Target, elongation factor 1-beta from Pyrobaculum calidifontis: MSAEVALVYRVLPESVEVDVEKLKEAIVNRLAPKYKVDKVEVEEIGFGIKALRFYIRMPESDEYSSDEVEEILRSVEGVGGFELEYFSRLSF

Starting antibody Fv, numbered sequentially along each chain: VH: QVQLVQSGAEVKKPGASVKVSCKAFGYTFTKSWMHWVRQAPGQGLEWVGWIKGRSGGTNYAQKFQGRVTMTRDTSISTAYMELSRLRSDDTAVYYCARTKDYGLDLDIWGQGTMVTVSS VL: DIQMTQSPSSVSASVGDRVTIACRASESILIDLNWYQQRPGKAPQLLIYAANKLGSGVPSRFSGSGSGTDFTLTINSLQPEDFATYYCQQALRVRLTFGGGTKLEIK

The predicted pose of the binder on its target:
Amino acid sequence: MSAEVALVYRVLPESVEVDVEKLKEAIVNRLAPKYKVDKVEVEEIGFGIKALRFYIRMPESDEYSSDEVEEILRSVEGVGGFELEYFSRLSF
Amino acid sequence: QVQLVQSGAEVKKPGASVKVSCKAFGYTFTKSWMHWVRQAPGQGLEWVGWIKGRSGGTNYAQKFQGRVTMTRDTSISTAYMELSRLRSDDTAVYYCARTKDYGLDLDIWGQGTMVTVSS
Amino acid sequence: DIQMTQSPSSVSASVGDRVTIACRASESILIDLNWYQQRPGKAPQLLIYAANKLGSGVPSRFSGSGSGTDFTLTINSLQPEDFATYYCQQALRVRLTFGGGTKLEIK
């Protein structure tokens, strides 16, 4: 099996009106099955805003890229912004 | 085979700008990120930022935010770094170096471009 | 940003010696630590990635170890071409940081 890397993306909804549980589901569904989501954490950042942190696995292979993950994130209604926080070669 | 070739040395006056190029050979430019790392004479390595080959998305070190612009031209597999409002402490060798889309190891480096800022 | 501290800043050694260089991160970087070698007048070259994996074409006399915050680079049986400056780099967060370097000089 090829080695894997972990990506961590922090995603902000475009407004407080966005249902973050629906946003989470939409993002996971659009990433699968190519990009596996190990977990999603909800972060309270204040003023009614919640951020979502996605822990994403992909093979260490030229067929996969963080750019493609970002294209998927941009395509989902309700995404206001996102930031790649880190890579790791440590498998989870 | 796989290599990065940078533009030639530059001499600039304080307040000017410089644009350094880095052309990639032997690999798929759009499946990698290009980093820029500088080294002042006798000093260590200092990360400047990166640009994604495919999307053109960038990330800059805080100390260069507002003075650096990174761009690329995928049709000629070339990355660029432009540094503005130059001052004498910007005198350094500027390297481009690549990571693949799935890691942060700088596995291929350009030869370096000396930028000298003097009055 | 994660700060990387290398020690010593320089070391003198003879051909055939064993040398160990240390790198410490200001917070855990898991195993995501790289080492680079820079010979005088040349660009750096990747030496070790993921704490202990040898880069392409790197001799087996080089080895790396560590995890979390404390990492080491070991050179067994030092060769003339190993007299260079060595840098560590955290590879966890996308804004890269380097250690200050360790210069290895001939005694």
């Amino acid at each position: 099996m090829s080695a894997e890397v972990a990506l961590v993306y922090r995603v902000l909804p475009e407004s407080v009106e966005v249902d973050v549980e629906k946003l989470k589901e939409a993002i996971v569904n659009r990433l699968a099955p190519k990009y596996k989501v190990d977990k999603v954490e909800v972060e309270e950042i204040g003023f009614g805003i919640k951020a979502l942190r996605f822990y994403i696995r992909m093979p260490e292979s030229d067929e996969y890229s963080s750019d493609e993950v970002e294209e998927i994130l941009r395509s989902v209604e309700g995404v206001g912004g996102f930031e790649l926080e880190y890579f790791s070669r440590l498998s989870f | 085979q796989v290599q990065l070739v940078q533009s030639g040395a530059e001499v600039k006056k304080p307040g000017a700008s410089v644009k350094v190029s880095c052309k990639a050979f032997g690999y798929t430019f759009t499946k990698s990120w290009m980093h820029w790392v500088r080294q002042a004479p006798g000093q260590g390595l200092e990360w400047v930022g990166w640009i994604k080959g495919r999307s053109g998305g960038t990330n800059y070190a805080q100390k260069f935010q507002g003075r650096v612009t990174m761009t690329r031209d995928t049709s000629i597999s070339t990355a660029y770094m432009e540094l503005s409002r130059l001052r004498s402490d910007d005198t350094a060798v500027y390297y481009c170096a690549r990571t693949k889309d799935y890691g942060l190891d700088l596995d291929i480096w350009g030869q370096g471009t000396m930028v000298t800022v003097s009055s | 940003d994660i700060q990387m501290t290398q020690s010593p800043s320089s070391v003198s050694a003879s051909v055939g010696d064993r040398v160990t260089i240390a790198c410490r991160a200001s917070e855990s970087i898991l195993i995501d630590l790289n080492w680079y070698q820079q010979r005088p007048g040349k660009a750096p070259q990747l030496l070790i990635y993921a704490a202990n994996k040898l880069g392409s074409g790197v001799p087996s006399r080089f080895s790396g170890s560590g995890s979390g915050t404390d990492f080491t680079l070991t050179i067994n049986s030092l060769q003339p071409e190993d007299f260079a400056t060595y840098y560590c780099q955290q590879a966890l967060r996308v804004r890269l940081t380097f250690g200050g370097g360790t210069k290895l000089e001939i005694k």

None of these antibodies has been made or assayed, so all structures and binding effects are predictions.

## Mutant 1

The starting design serves as the reference for heavy W33N + heavy S55K + light L30T. Heavy W33 rests on target L84 and F87, heavy S55 hydrogen-bonds to target D67, and light L30 touches target L90.

Predicted affinity decreases. Heavy K55 pairs with target E71 and light T30 still meets L90, but heavy N33 finds no lasting partner. Lost aromatic packing may be the cost, though no change is isolated.

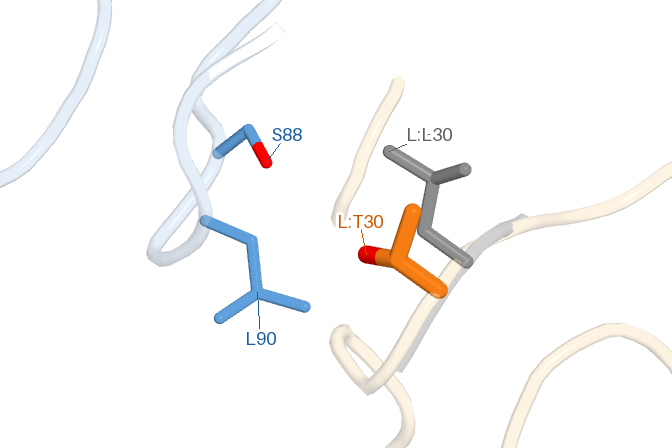
Light L30T near target S88 and L90, with the old side chain gray, the new one orange and target residues blue. Each close-up shows one of several predicted models, with close polar atoms joined by dashes; the text follows the consensus of the predictions, so the two can differ.

## Mutant 2

Next is heavy K52H + light L30H + light I31F. Heavy K52 hydrogen-bonds to target S66 and forms salt bridges with D67 and E70. Both light residues touch target L90, and light I31 also meets R89.

This is a poorer predicted binder. Heavy H52 hydrogen-bonds to D67 without salt bridges, light H30 grazes target S88, and light F31 shifts to target F92. Weaker charge pairing plausibly contributes.

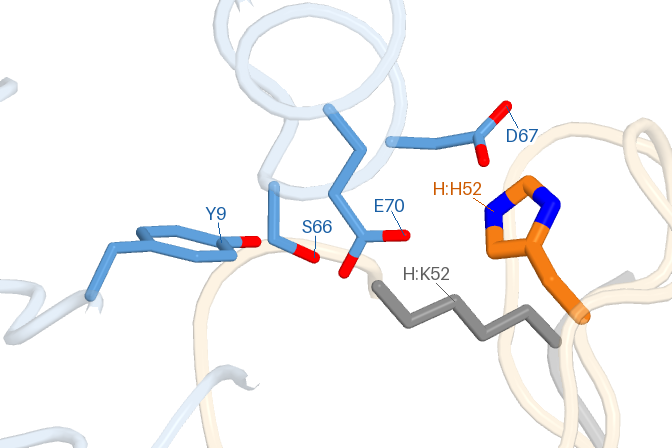
Heavy K52H with target S66, D67 and E70.

## Mutant 3

Heavy R54K + heavy S55N + heavy Y102H alters an arginine paired with target E71, a serine bonded to D67, and a tyrosine against V5, E60 and S61.

The combination is predicted to be harmless, and the reference stays. Heavy K54 keeps the salt bridge, heavy N55 only brushes target R74, and heavy H102 retains E60. New bonds from heavy D101 to target S66 may offset the losses.

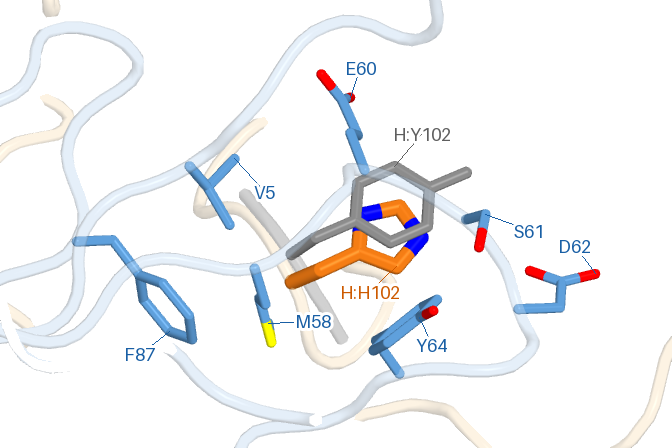
Heavy Y102H with target V5, E60 and S61.

## Mutant 4

Heavy K52E + light A91W reverses the charge facing target D67 and E70 and enlarges an alanine that hardly reaches target F87.

Predicted affinity decreases sharply. The antibody cannot be placed reliably, so new contacts are unknown. Repulsion between acids and crowding by tryptophan are both possible causes.

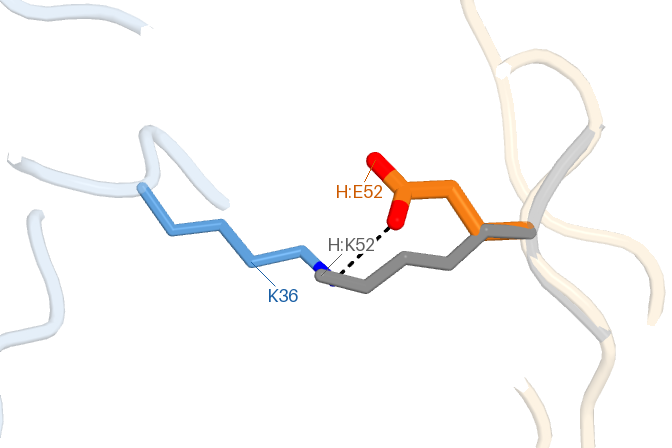
Heavy K52E near target K36, with the old binder laid onto the new pose.

## Mutant 5

Light V94K replaces a valine lying against target L84.

The mutant is expected to be a much weaker binder. Light K94 gains a salt bridge to target E83, a bond to the L84 backbone and contact with E85, while light L30 and I31 leave target L90. The new polar contacts apparently cannot replace nonpolar packing.

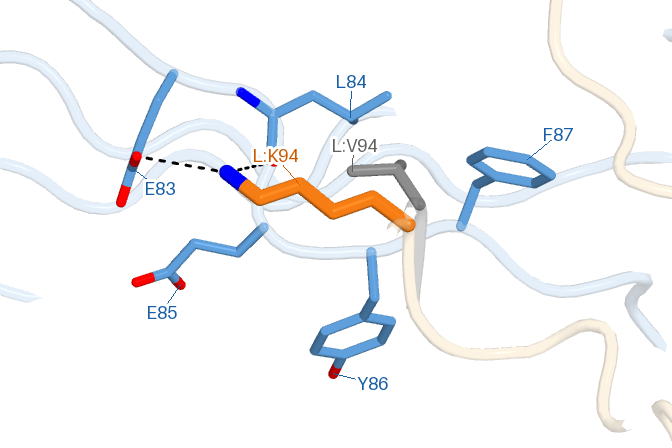
Light V94K with target E83, L84 and E85.

## Mutant 6

Heavy D101I + light D32N removes two charges. Heavy D101 touches target S65, while light D32 hydrogen-bonds to target S88 and the R89 backbone.

Predicted affinity is about the same, and the reference stands. Both replacements keep those contacts, suggesting that neither charge is essential.

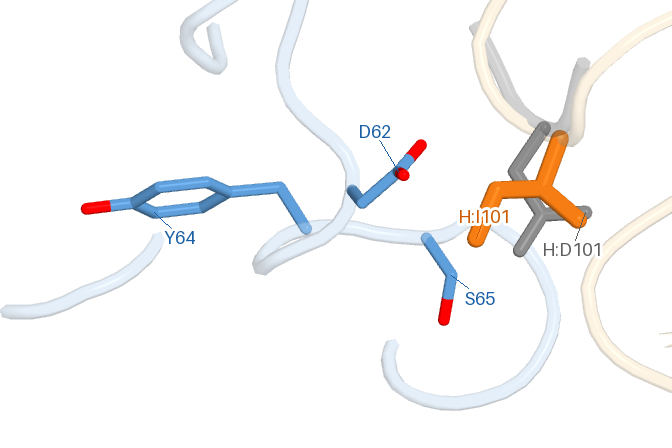
Heavy D101I with target D62, Y64 and S65.

## Mutant 7

Light R93S shortens an arginine that only skims target E85 and Y86.

The change is predicted to improve binding and enters the reference. Light S93 settles against Y86, and neighboring light V94 gains E85 and Y86. Removing the long, charged side chain probably lets the loop fit this strand more closely.

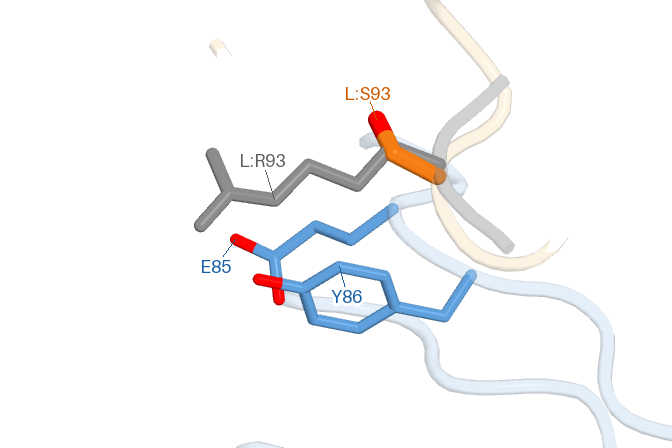
Light R93S with target E85 and Y86.

## Mutant 8

In heavy K52R + light L92Y, the outgoing lysine engages target S66, D67 and E70. The leucine touches target Y86 and F92 and shares a backbone hydrogen bond with F87.

Predicted affinity increases, making this the reference. Both replacements preserve those contacts, and light Y92 adds target S88. The broader ring or arginine's more widely spread charge could be responsible.

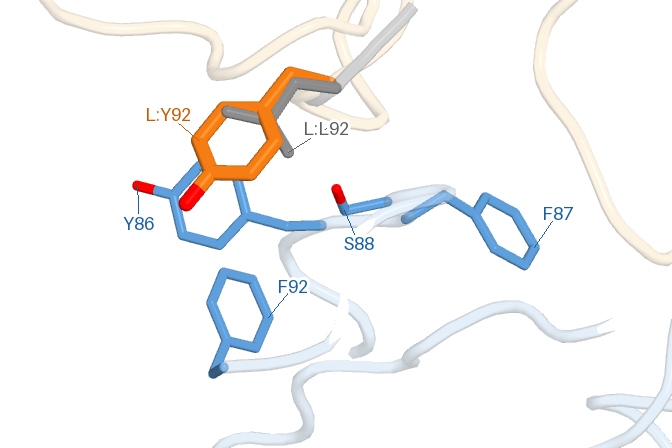
Light L92Y with target Y86, F87, S88 and F92.

## Mutant 9

Heavy R52N removes the arginine bonded to target S66 and paired with D67 and E70.

This is predicted to be harmful. Heavy N52 offers just a hydrogen bond to D67. Even though heavy R54 now pairs with D67, this acidic patch seems to need a positive charge at position 52 itself.

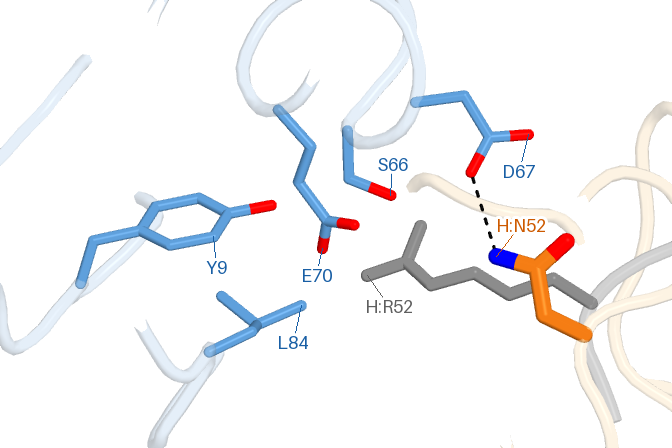
Heavy R52N with target S66, D67 and E70.

## Mutant 10

Heavy D101S + light V94A trims an aspartate that touches target S65 near D67, and a valine spanning target L84, E85 and Y86.

A poorer predicted binder results. Heavy S101 keeps S65. Light A94 retains L84 and a backbone bond to E85, but no longer packs against E85 or Y86. Since mutant 6 tolerates losing the aspartate, the smaller light residue is the likelier cause.

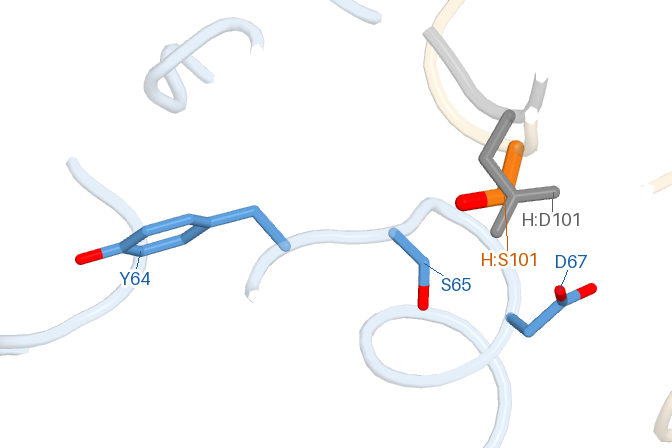
Heavy D101S with target Y64, S65 and D67.

## Mutant 11

The changes are heavy G103I + light Y92V + light V94A. The glycine scarcely meets target F87, the tyrosine covers Y86, S88 and F92, and the valine spans L84 to Y86.

Together they are predicted to impair binding severely. Heavy I103 reaches target E60, but light V92 loses S88 and F92, and light A94 merely grazes F87. Thinner packing along the strand probably matters, and bulk replacing glycine may also distort the heavy loop.

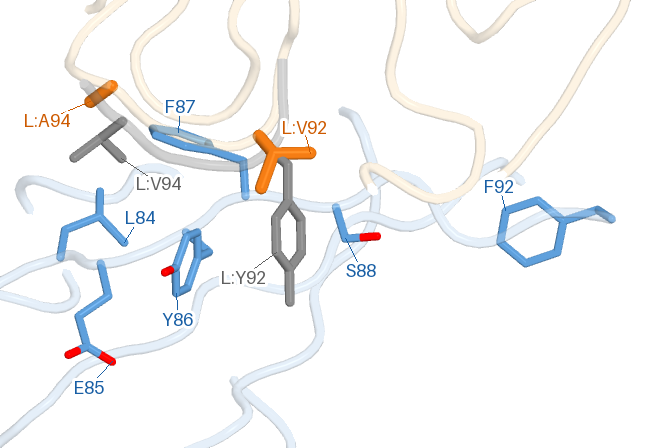
Light Y92V + light V94A with target L84 to S88 and F92.

## Mutant 12

Heavy D101Q + heavy Y102Q + heavy D105E reworks CDR-H3. Heavy D101 touches target S65 close to the like-charged D67, heavy Y102 lies on V5, E60 and S61, and heavy D105 pairs with R89.

Predicted affinity increases slightly, and this becomes the reference. Heavy Q101 hydrogen-bonds to D67, heavy Q102 bonds to target S61, D62 and R89, and heavy E105 keeps the salt bridge. Relieved repulsion and added hydrogen bonds may both help.

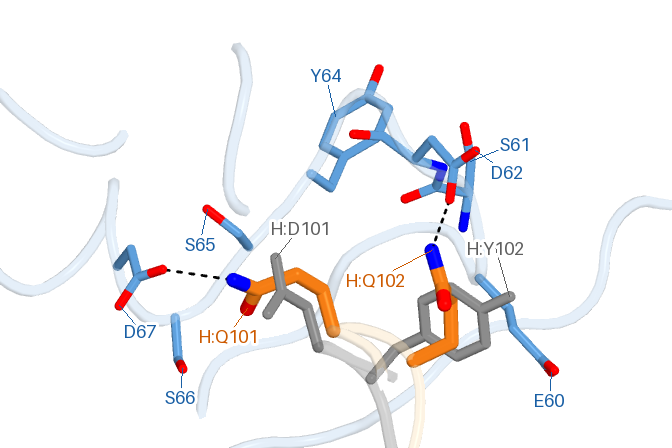
Heavy Y102Q + heavy D101Q with target S61, D62, S65 and D67.

## Mutant 13

Heavy R52K + heavy Q102H replaces an arginine engaging target Y9, S66, D67 and E70, and a glutamine bonded to target S61, D62 and R89.

The mutant is expected to be a weaker binder. Heavy K52 keeps its salt bridges but loses Y9. Heavy H102 gains target V5 and Y64 while giving up D62 and R89. Either loss could matter, as could the broken pairing of heavy R54 with target E71.

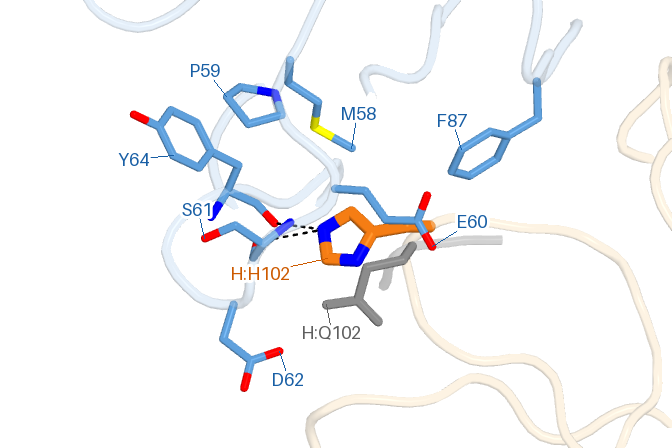
Heavy Q102H with target E60, S61, D62 and Y64.

## Mutant 14

Heavy R52N + light S93N changes the arginine paired with target D67 and E70, along with the serine against target Y86.

Predicted affinity decreases. Light N93 keeps Y86, but heavy N52 has only a hydrogen bond to D67, and heavy Q102 loses target S61 and D62. As in mutant 9, the missing charge is the likely explanation.

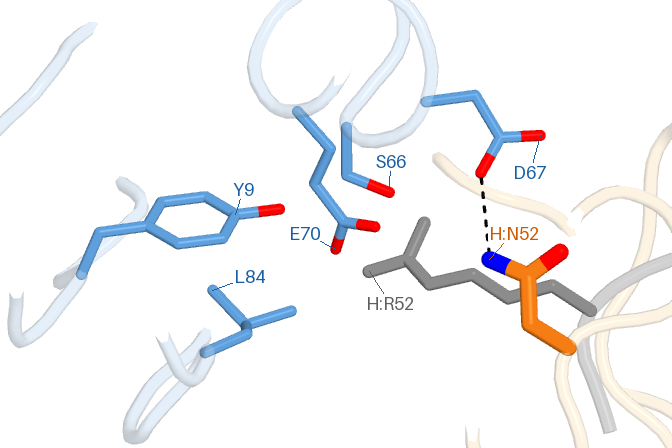
Heavy R52N with target Y9, S66, D67 and E70.

## Mutant 15

Light S93V puts a nonpolar residue where serine touches target Y86.

The change is predicted to be harmless and is not carried forward. Light V93 also meets Y86, suggesting that the gain in mutant 7 owes more to removing arginine than to serine's hydroxyl.

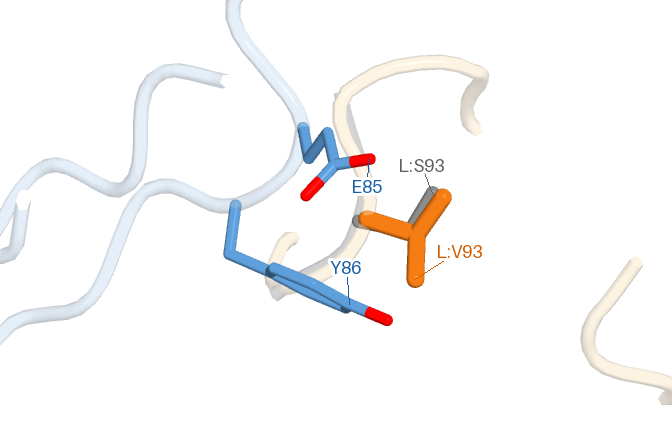
Light S93V with target E85 and Y86.

## Mutant 16

Heavy Q102Y + heavy L104F + light Y92L alters a glutamine bonded to target S61, D62 and R89, a leucine on F87, and a tyrosine across Y86, S88 and F92.

Predicted affinity hardly moves, so the reference stays. Heavy Y102 packs along target E60 to D62 without the hydrogen bonds, heavy F104 keeps F87, and light L92 loses S88. Renewed bonding between heavy S55 and target D67 may compensate.

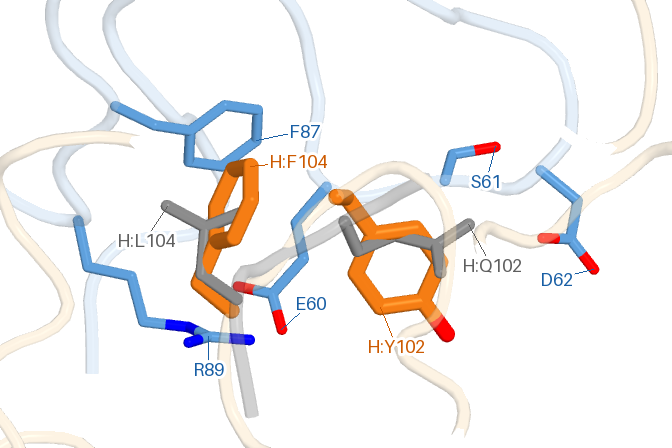
Heavy Q102Y + heavy L104F with target E60, S61, D62, F87 and R89.

## Final design

The best design is mutant 12, a far better predicted binder than the start, with a confidently modelled interface. It carries heavy K52R + D101Q + Y102Q + D105E and light L92Y + R93S.

Final sequence: VH: QVQLVQSGAEVKKPGASVKVSCKAFGYTFTKSWMHWVRQAPGQGLEWVGWIRGRSGGTNYAQKFQGRVTMTRDTSISTAYMELSRLRSDDTAVYYCARTKQQGLELDIWGQGTMVTVSS VL: DIQMTQSPSSVSASVGDRVTIACRASESILIDLNWYQQRPGKAPQLLIYAANKLGSGVPSRFSGSGSGTDFTLTINSLQPEDFATYYCQQAYSVRLTFGGGTKLEIK

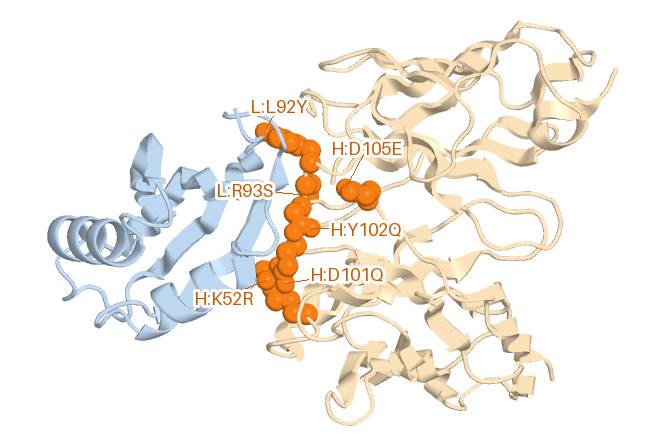
The final complex, with the target pale blue, the binder pale orange and side chains that differ from the start as orange spheres.

## What the target wants

At the target's acidic helix, the predictions favor long, positive side chains: arginine or lysine at heavy 52 for D67 and E70, and at heavy 54 for E71. Nearby, they slightly favor neutral glutamines at heavy 101 and 102 together with glutamate at heavy 105, which pairs with target R89. These changes are not separated, and tyrosine also appears acceptable at heavy 102.

Along target L84 to F92, the predictions favor close packing: tyrosine or leucine at light 92, compact serine or valine at light 93, and valine at light 94, with backbone hydrogen bonds to target E85 and F87. Heavy W33, heavy L104 and light L30 and I31 cover target L84, F87 and L90, while aspartate or asparagine at light 32 bonds to target S88 and R89.

The clearest things to avoid are losing the positive charge at heavy 52, keeping arginine at light 93 and placing lysine at light 94. Shrinking heavy 33, light 92 or light 94 also looks unfavorable, though that evidence comes only from combined changes.